Client: My target is a stress-response A/B barrel domain-containing protein from Eubacteriales. The site is mostly helical, with adjoining strand and loop residues, and the binder is an antibody Fv.

Target: MIRHIVMFKFKEEAEGRSKKENIDIAKKMFMELKNEITYIFKDEVKINSEEADSSNYDLIYIADFNNIEELNKYSVHPEHLKLVSFIKNVREERACIDFEI

Starting binder: VH: QVQLVQSGAEVKKPGASVKVSCKAFGYDSTYYAIHWVRQAPGQGLEWVGWIHFDDGVAKYAQKFQGRVTMTRDTSISTAYMELSRLRSDDTAVYYCARLSLISPGRLRGVWGQGTMVTVSS VL: DIQMTQSPSSVSASVGDRVTIACRASQDIDEYLNWYQQRPGKAPQLLIYAADDLLSGVPSRFSGSGSGTDFTLTINSLQPEDFATYYCQQFDTKPGTFGGGTKLEIK

Consultant: Every structure and outcome here comes from comparing computed models, not from measurement. Numbering is sequential along each chain. Binder residues are marked heavy or light.

Client: Heavy P104, in CDR-H3, rests against target F86. Does P104L make the binder less effective?

Consultant: No, it is predicted to be more effective, and this candidate becomes the parent, the design that further mutations build on. Leucine still meets F86, and heavy L101 gains contact with target E32. A larger, more flexible hydrophobic residue may suit the aromatic ring better.

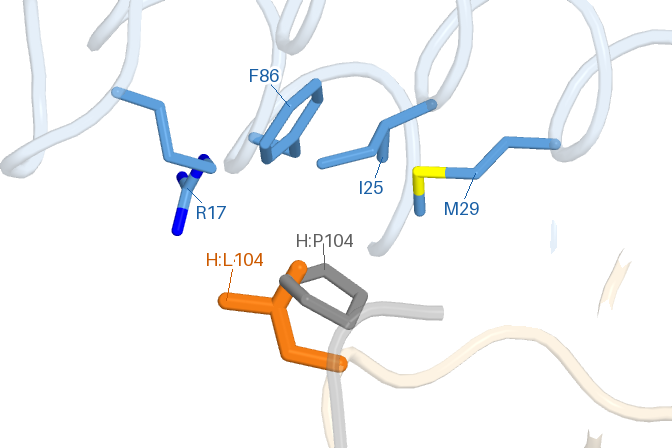
Heavy P104L near target M29 and F86, with the old side chain gray, the new one orange and target residues blue. Each close-up shows one of several predicted models, with close polar atoms joined by dashes; the description keeps to bonds found in a majority of the models.

Client: Heavy S100, in CDR-H3, hydrogen-bonds to target E32, E36 and E79. Does S100R enhance binding?

Consultant: No, it reduces predicted binding, so the parent stays. Arginine forms a salt bridge with E79 but loses serine's hydrogen bonds and approaches the positive target K82. Despite the acidic surroundings, it may be too bulky.

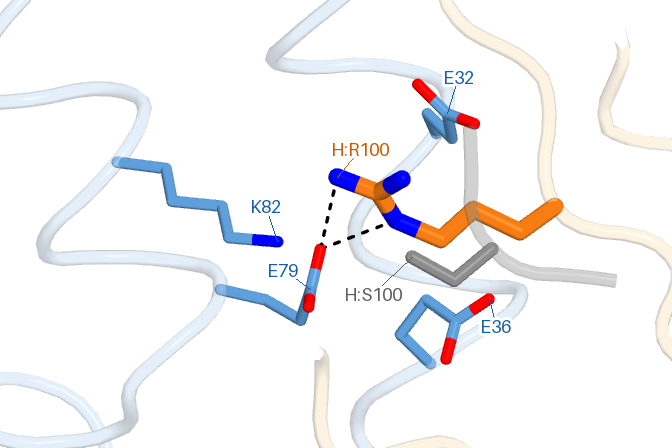
Heavy S100R among target E32, E36, E79 and K82.

Client: Heavy H52, in CDR-H2, touches target T38 and Y39 and hydrogen-bonds to H77. Does H52N, paired with heavy S100R at the glutamates, do anything to binding?

Consultant: Yes, it weakens modelled binding, and both are dropped. Asparagine keeps only T38. Arginine bridges to target E32 and E79 with no close approach to K82, so that repulsion is unlikely to be the whole problem.

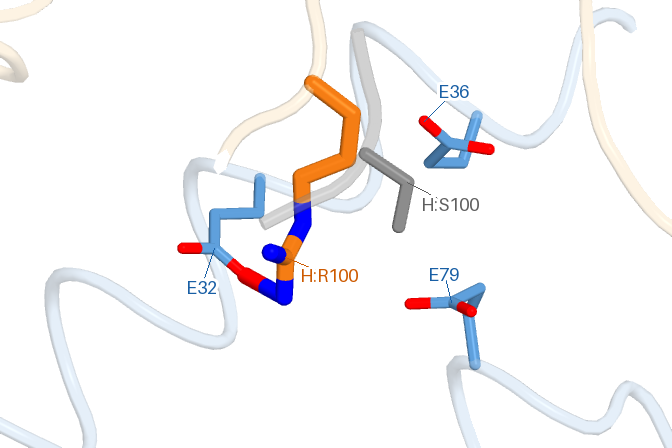
Heavy S100R beside target E32, E36 and E79.

Client: Heavy I102, in CDR-H3, lies against target E32 and K82, and light A50, in CDR-L2, against target K28 and M31. Is heavy I102Q with light A50S an improvement?

Consultant: No, it's a predicted step backward. Glutamine keeps a backbone hydrogen bond to E32 but loses isoleucine's packing, while serine keeps alanine's contacts. Added polarity at either position could be responsible.

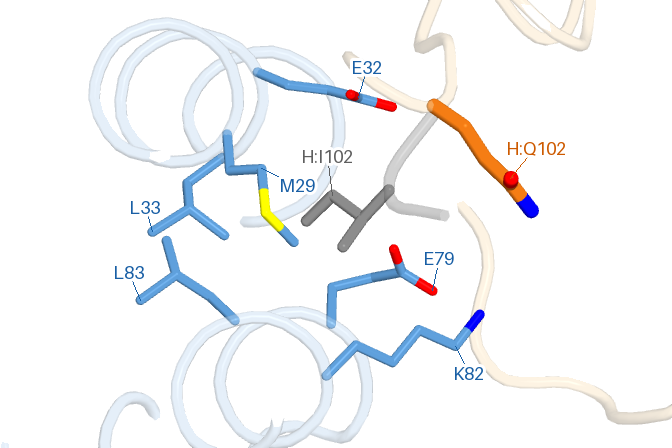
Heavy I102Q near target E32, E79 and K82.

Client: Light T93, in CDR-L3, has no steady target contact. Could T93D boost binding together with heavy H52N, replacing the histidine by target T38, Y39 and H77?

Consultant: Yes, a boost is predicted, and both join the parent. Asparagine hydrogen-bonds to target T38 and the E36 backbone, and light D30 gains a salt bridge to target K27. Light D93 makes no steady contact either, but might act indirectly, so neither mutation earns sole credit.

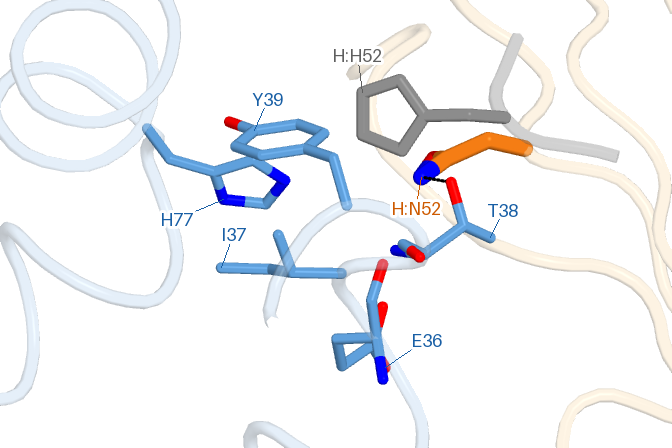
Heavy H52N with target E36, T38, Y39 and H77.

Client: Light Y32, in CDR-L1, leans on target M31 and K34. Light D92, in CDR-L3, holds K34 through a salt bridge and a backbone hydrogen bond. Is complex formation favoured or disfavoured by Y32L with D92W?

Consultant: Strongly disfavoured in the prediction, so the parent stands. The model finds no reliable arrangement for the complex, leaving no contacts to explain why.

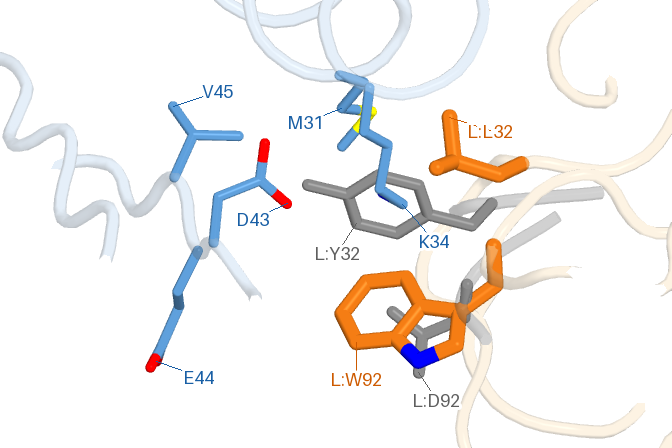
Light Y32L and D92W near target M31, K34 and D43.

Client: Heavy A33, in CDR-H1, touches target E36, and light D53, in CDR-L2, forms a salt bridge with target K28. Do A33E and D53W render the binder less effective?

Consultant: Yes, far less effective by prediction, and again the placement is uncertain. Putting an acid beside E36 or a bulky ring beside K28 could hurt, but that is inference.

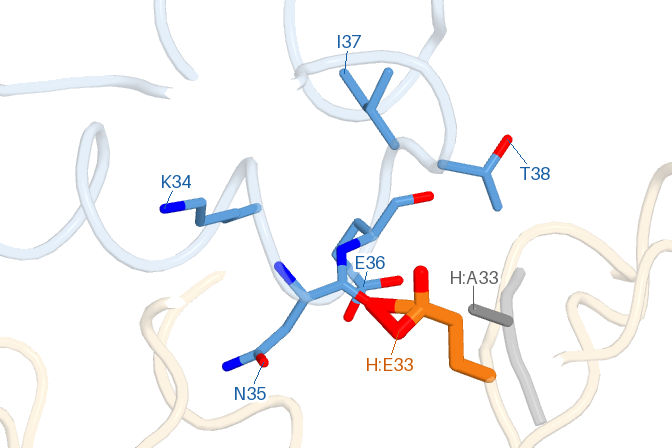
Heavy A33E near target N35, E36 and I37.

Client: Heavy L99, in CDR-H3, grazes target N35, while light Y32 covers target M31 and K34. Does heavy L99N with light Y32K enhance binding?

Consultant: No, it greatly reduces expected binding. Asparagine makes only glancing contacts. Lysine pairs with target D43 but leaves K34, and heavy W50 and S100 lose contacts with target E36. The new salt bridge apparently cannot compensate.

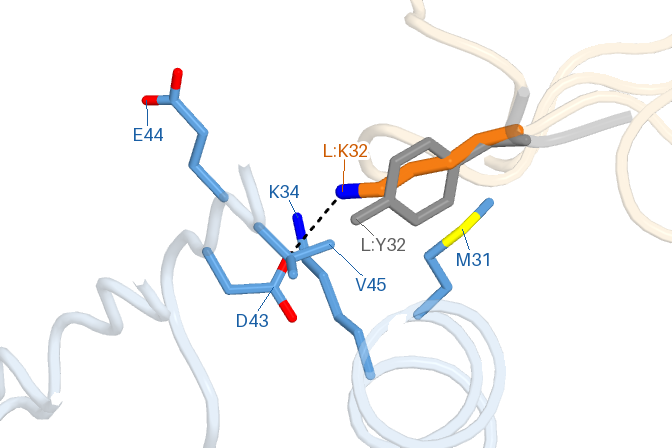
Light Y32K beside target M31, K34 and D43.

Client: Light D92 pairs with the charge on target K34. Does D92K do anything to binding at all?

Consultant: Not really, it's predicted to be neutral and isn't kept. The salt bridge goes, but the backbone hydrogen bond to K34 survives, and light K92 and Y32 gain hydrogen bonds to target D43. These changes may balance out.

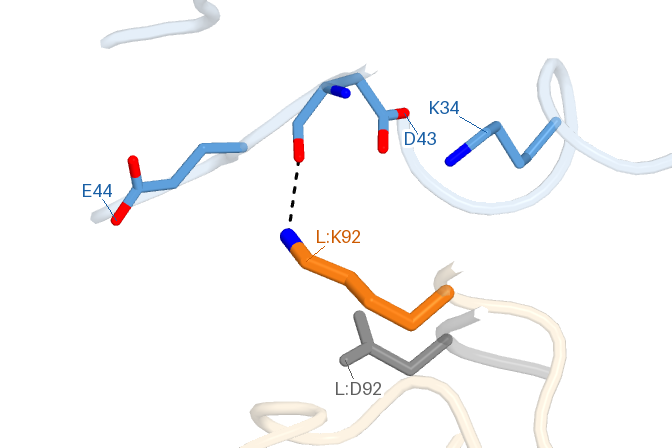
Light D92K with target K34, D43 and E44.

Client: Heavy N52 hydrogen-bonds to target T38 and the E36 backbone, while heavy S100 now touches target E32 and hydrogen-bonds to E36. Is N52H with S100R an improvement over the parent?

Consultant: No, it's a large step backward in the model. Histidine trades asparagine's bonds for one to target H77. Arginine bridges to target E36 and E79 but sits near K82. Both mutations may contribute.

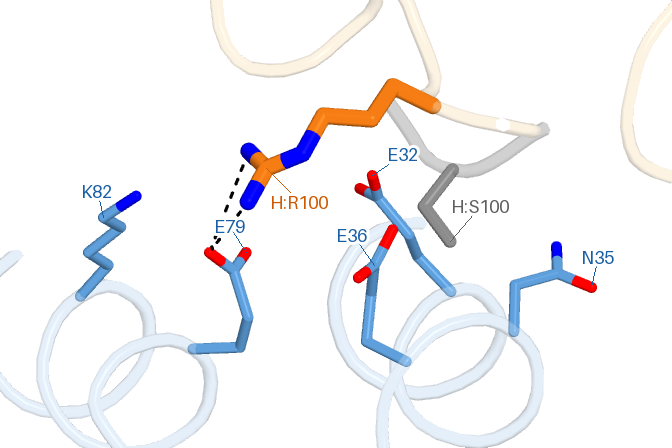
Heavy S100R among target E32, E36, E79 and K82.

Client: Light D53 lies against target K28 and pairs with its charge. Could D53E boost binding?

Consultant: No, computed binding stays about level, so aspartate remains. Glutamate still touches K28 without the salt bridge, suggesting that this bridge is dispensable.

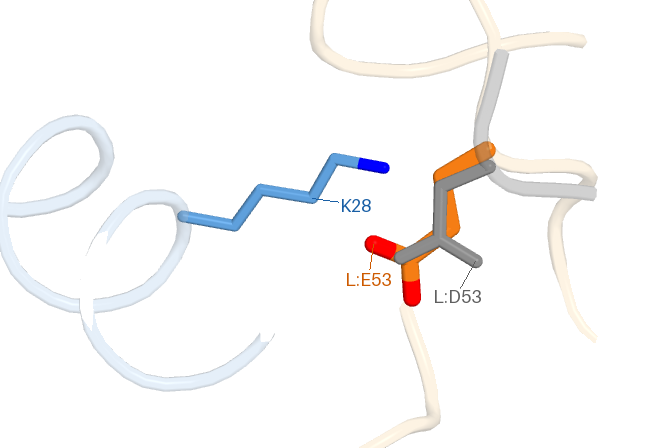
Light D53E beside target K28.

Client: Heavy I102 now only brushes target E32 and E79, and heavy S100 contacts target E32 and E36. Is complex formation favoured or disfavoured by S100R with I102F?

Consultant: Disfavoured, the prediction says, and neither is kept. Phenylalanine reaches target M29, and arginine bridges to E32 and E79. Those contacts don't explain the decline, though every candidate with this arginine has fared worse than its parent.

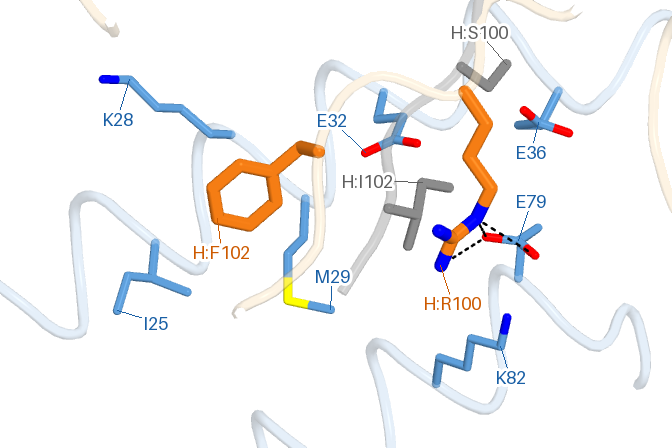
Heavy S100R and I102F near target M29, E32, E36 and E79.

Client: Light F91, in CDR-L3, sits against target M31 and N35. Does F91L make the binder less effective?

Consultant: Yes, predicted binding falls sharply, so phenylalanine stays. Leucine keeps N35 but loses M31, and light framework residue Y49 loses its hydrogen bonds to the backbone of target K28 and E32. The ring probably helps seat the light chain against this helix.

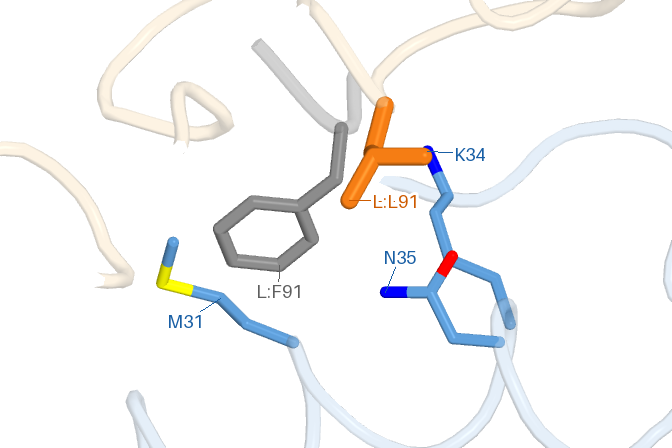
Light F91L with target M31, K34 and N35.

Client: Heavy L104 meets target F86, and light A50 nestles against target K28 and M31. Does L104I with A50L enhance binding?

Consultant: No, it greatly reduces modelled binding, leaving the parent unchanged. Isoleucine retains F86. Light L50 additionally reaches target E32, but light Y49 again loses its bonds to the target backbone. Crowding by leucine is plausible, though the pair doesn't isolate it.

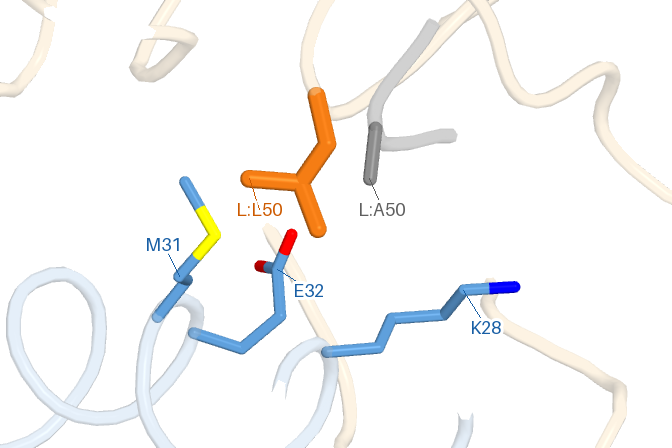
Light A50L beside target K28, M31 and E32.

Client: Light E31, in CDR-L1, bridges to target K27 but lies near the acidic target D24. Heavy S100 touches target E32 and hydrogen-bonds to E36. Does heavy S100N with light E31Q do anything to binding?

Consultant: Yes, it strengthens predicted binding, and both are kept. Asparagine rests against E36, while glutamine only skims target K27 and M31. Contacts are lost, so they don't readily explain the gain, though relief of repulsion from D24 may help.

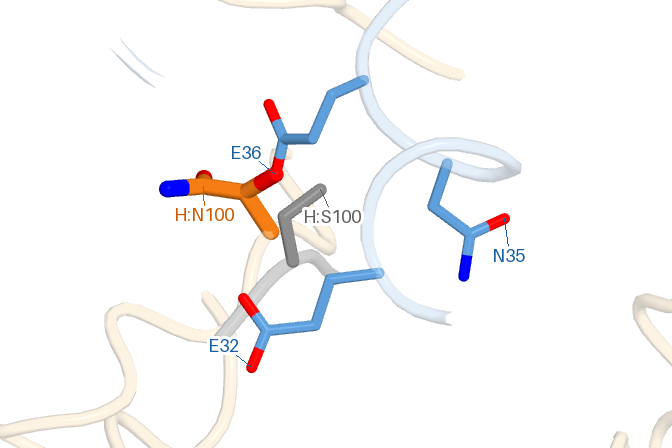
Heavy S100N near target E32, N35 and E36.

Client: Which design is best overall?

Consultant: The one carrying heavy H52N, S100N and P104L with light E31Q and T93D. It is predicted to bind far better than the start, with moderate confidence in the modelled interface.

Final binder: VH: QVQLVQSGAEVKKPGASVKVSCKAFGYDSTYYAIHWVRQAPGQGLEWVGWINFDDGVAKYAQKFQGRVTMTRDTSISTAYMELSRLRSDDTAVYYCARLNLISLGRLRGVWGQGTMVTVSS VL: DIQMTQSPSSVSASVGDRVTIACRASQDIDQYLNWYQQRPGKAPQLLIYAADDLLSGVPSRFSGSGSGTDFTLTINSLQPEDFATYYCQQFDDKPGTFGGGTKLEIK

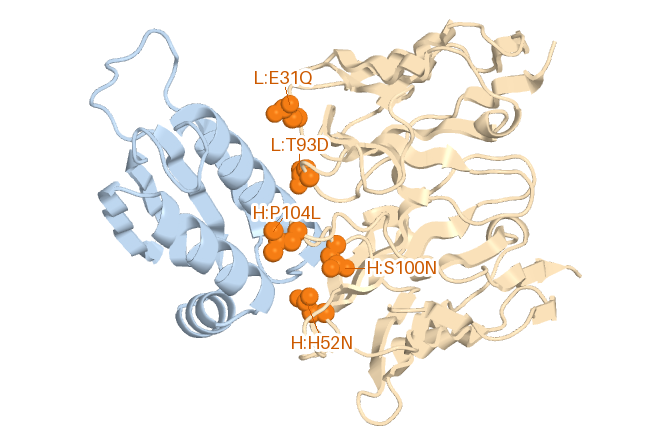
The final complex, with the target pale blue, the binder pale orange and side chains that differ from the start as orange spheres.

Client: What does this target want from a binder?

Consultant: The predictions favour aromatic side chains along target K28 to T38: light Y49 on K28 and E32, light Y32 and F91 around M31, and heavy W50 across K34 to T38. Small residues appear to suit heavy 33 and light 50, and leucine suits heavy 104, although its contact with target F86 is absent from the final model.

Compact, neutral polar residues are favoured at heavy 52 and 100, as are glutamine at light 31 and aspartate at light 93, all on evidence from paired mutations. Light D30 and D52 and heavy D55 pair with target lysines, while the salt bridges from light 53 and 92 look optional.

The predictions argue against arginine at heavy 100 and losing the ring at light 91. More tentatively, they argue against replacing light Y32 or heavy I102, or enlarging heavy A33 or light A50. On this highly charged surface, close fit seems to count for more than extra salt bridges.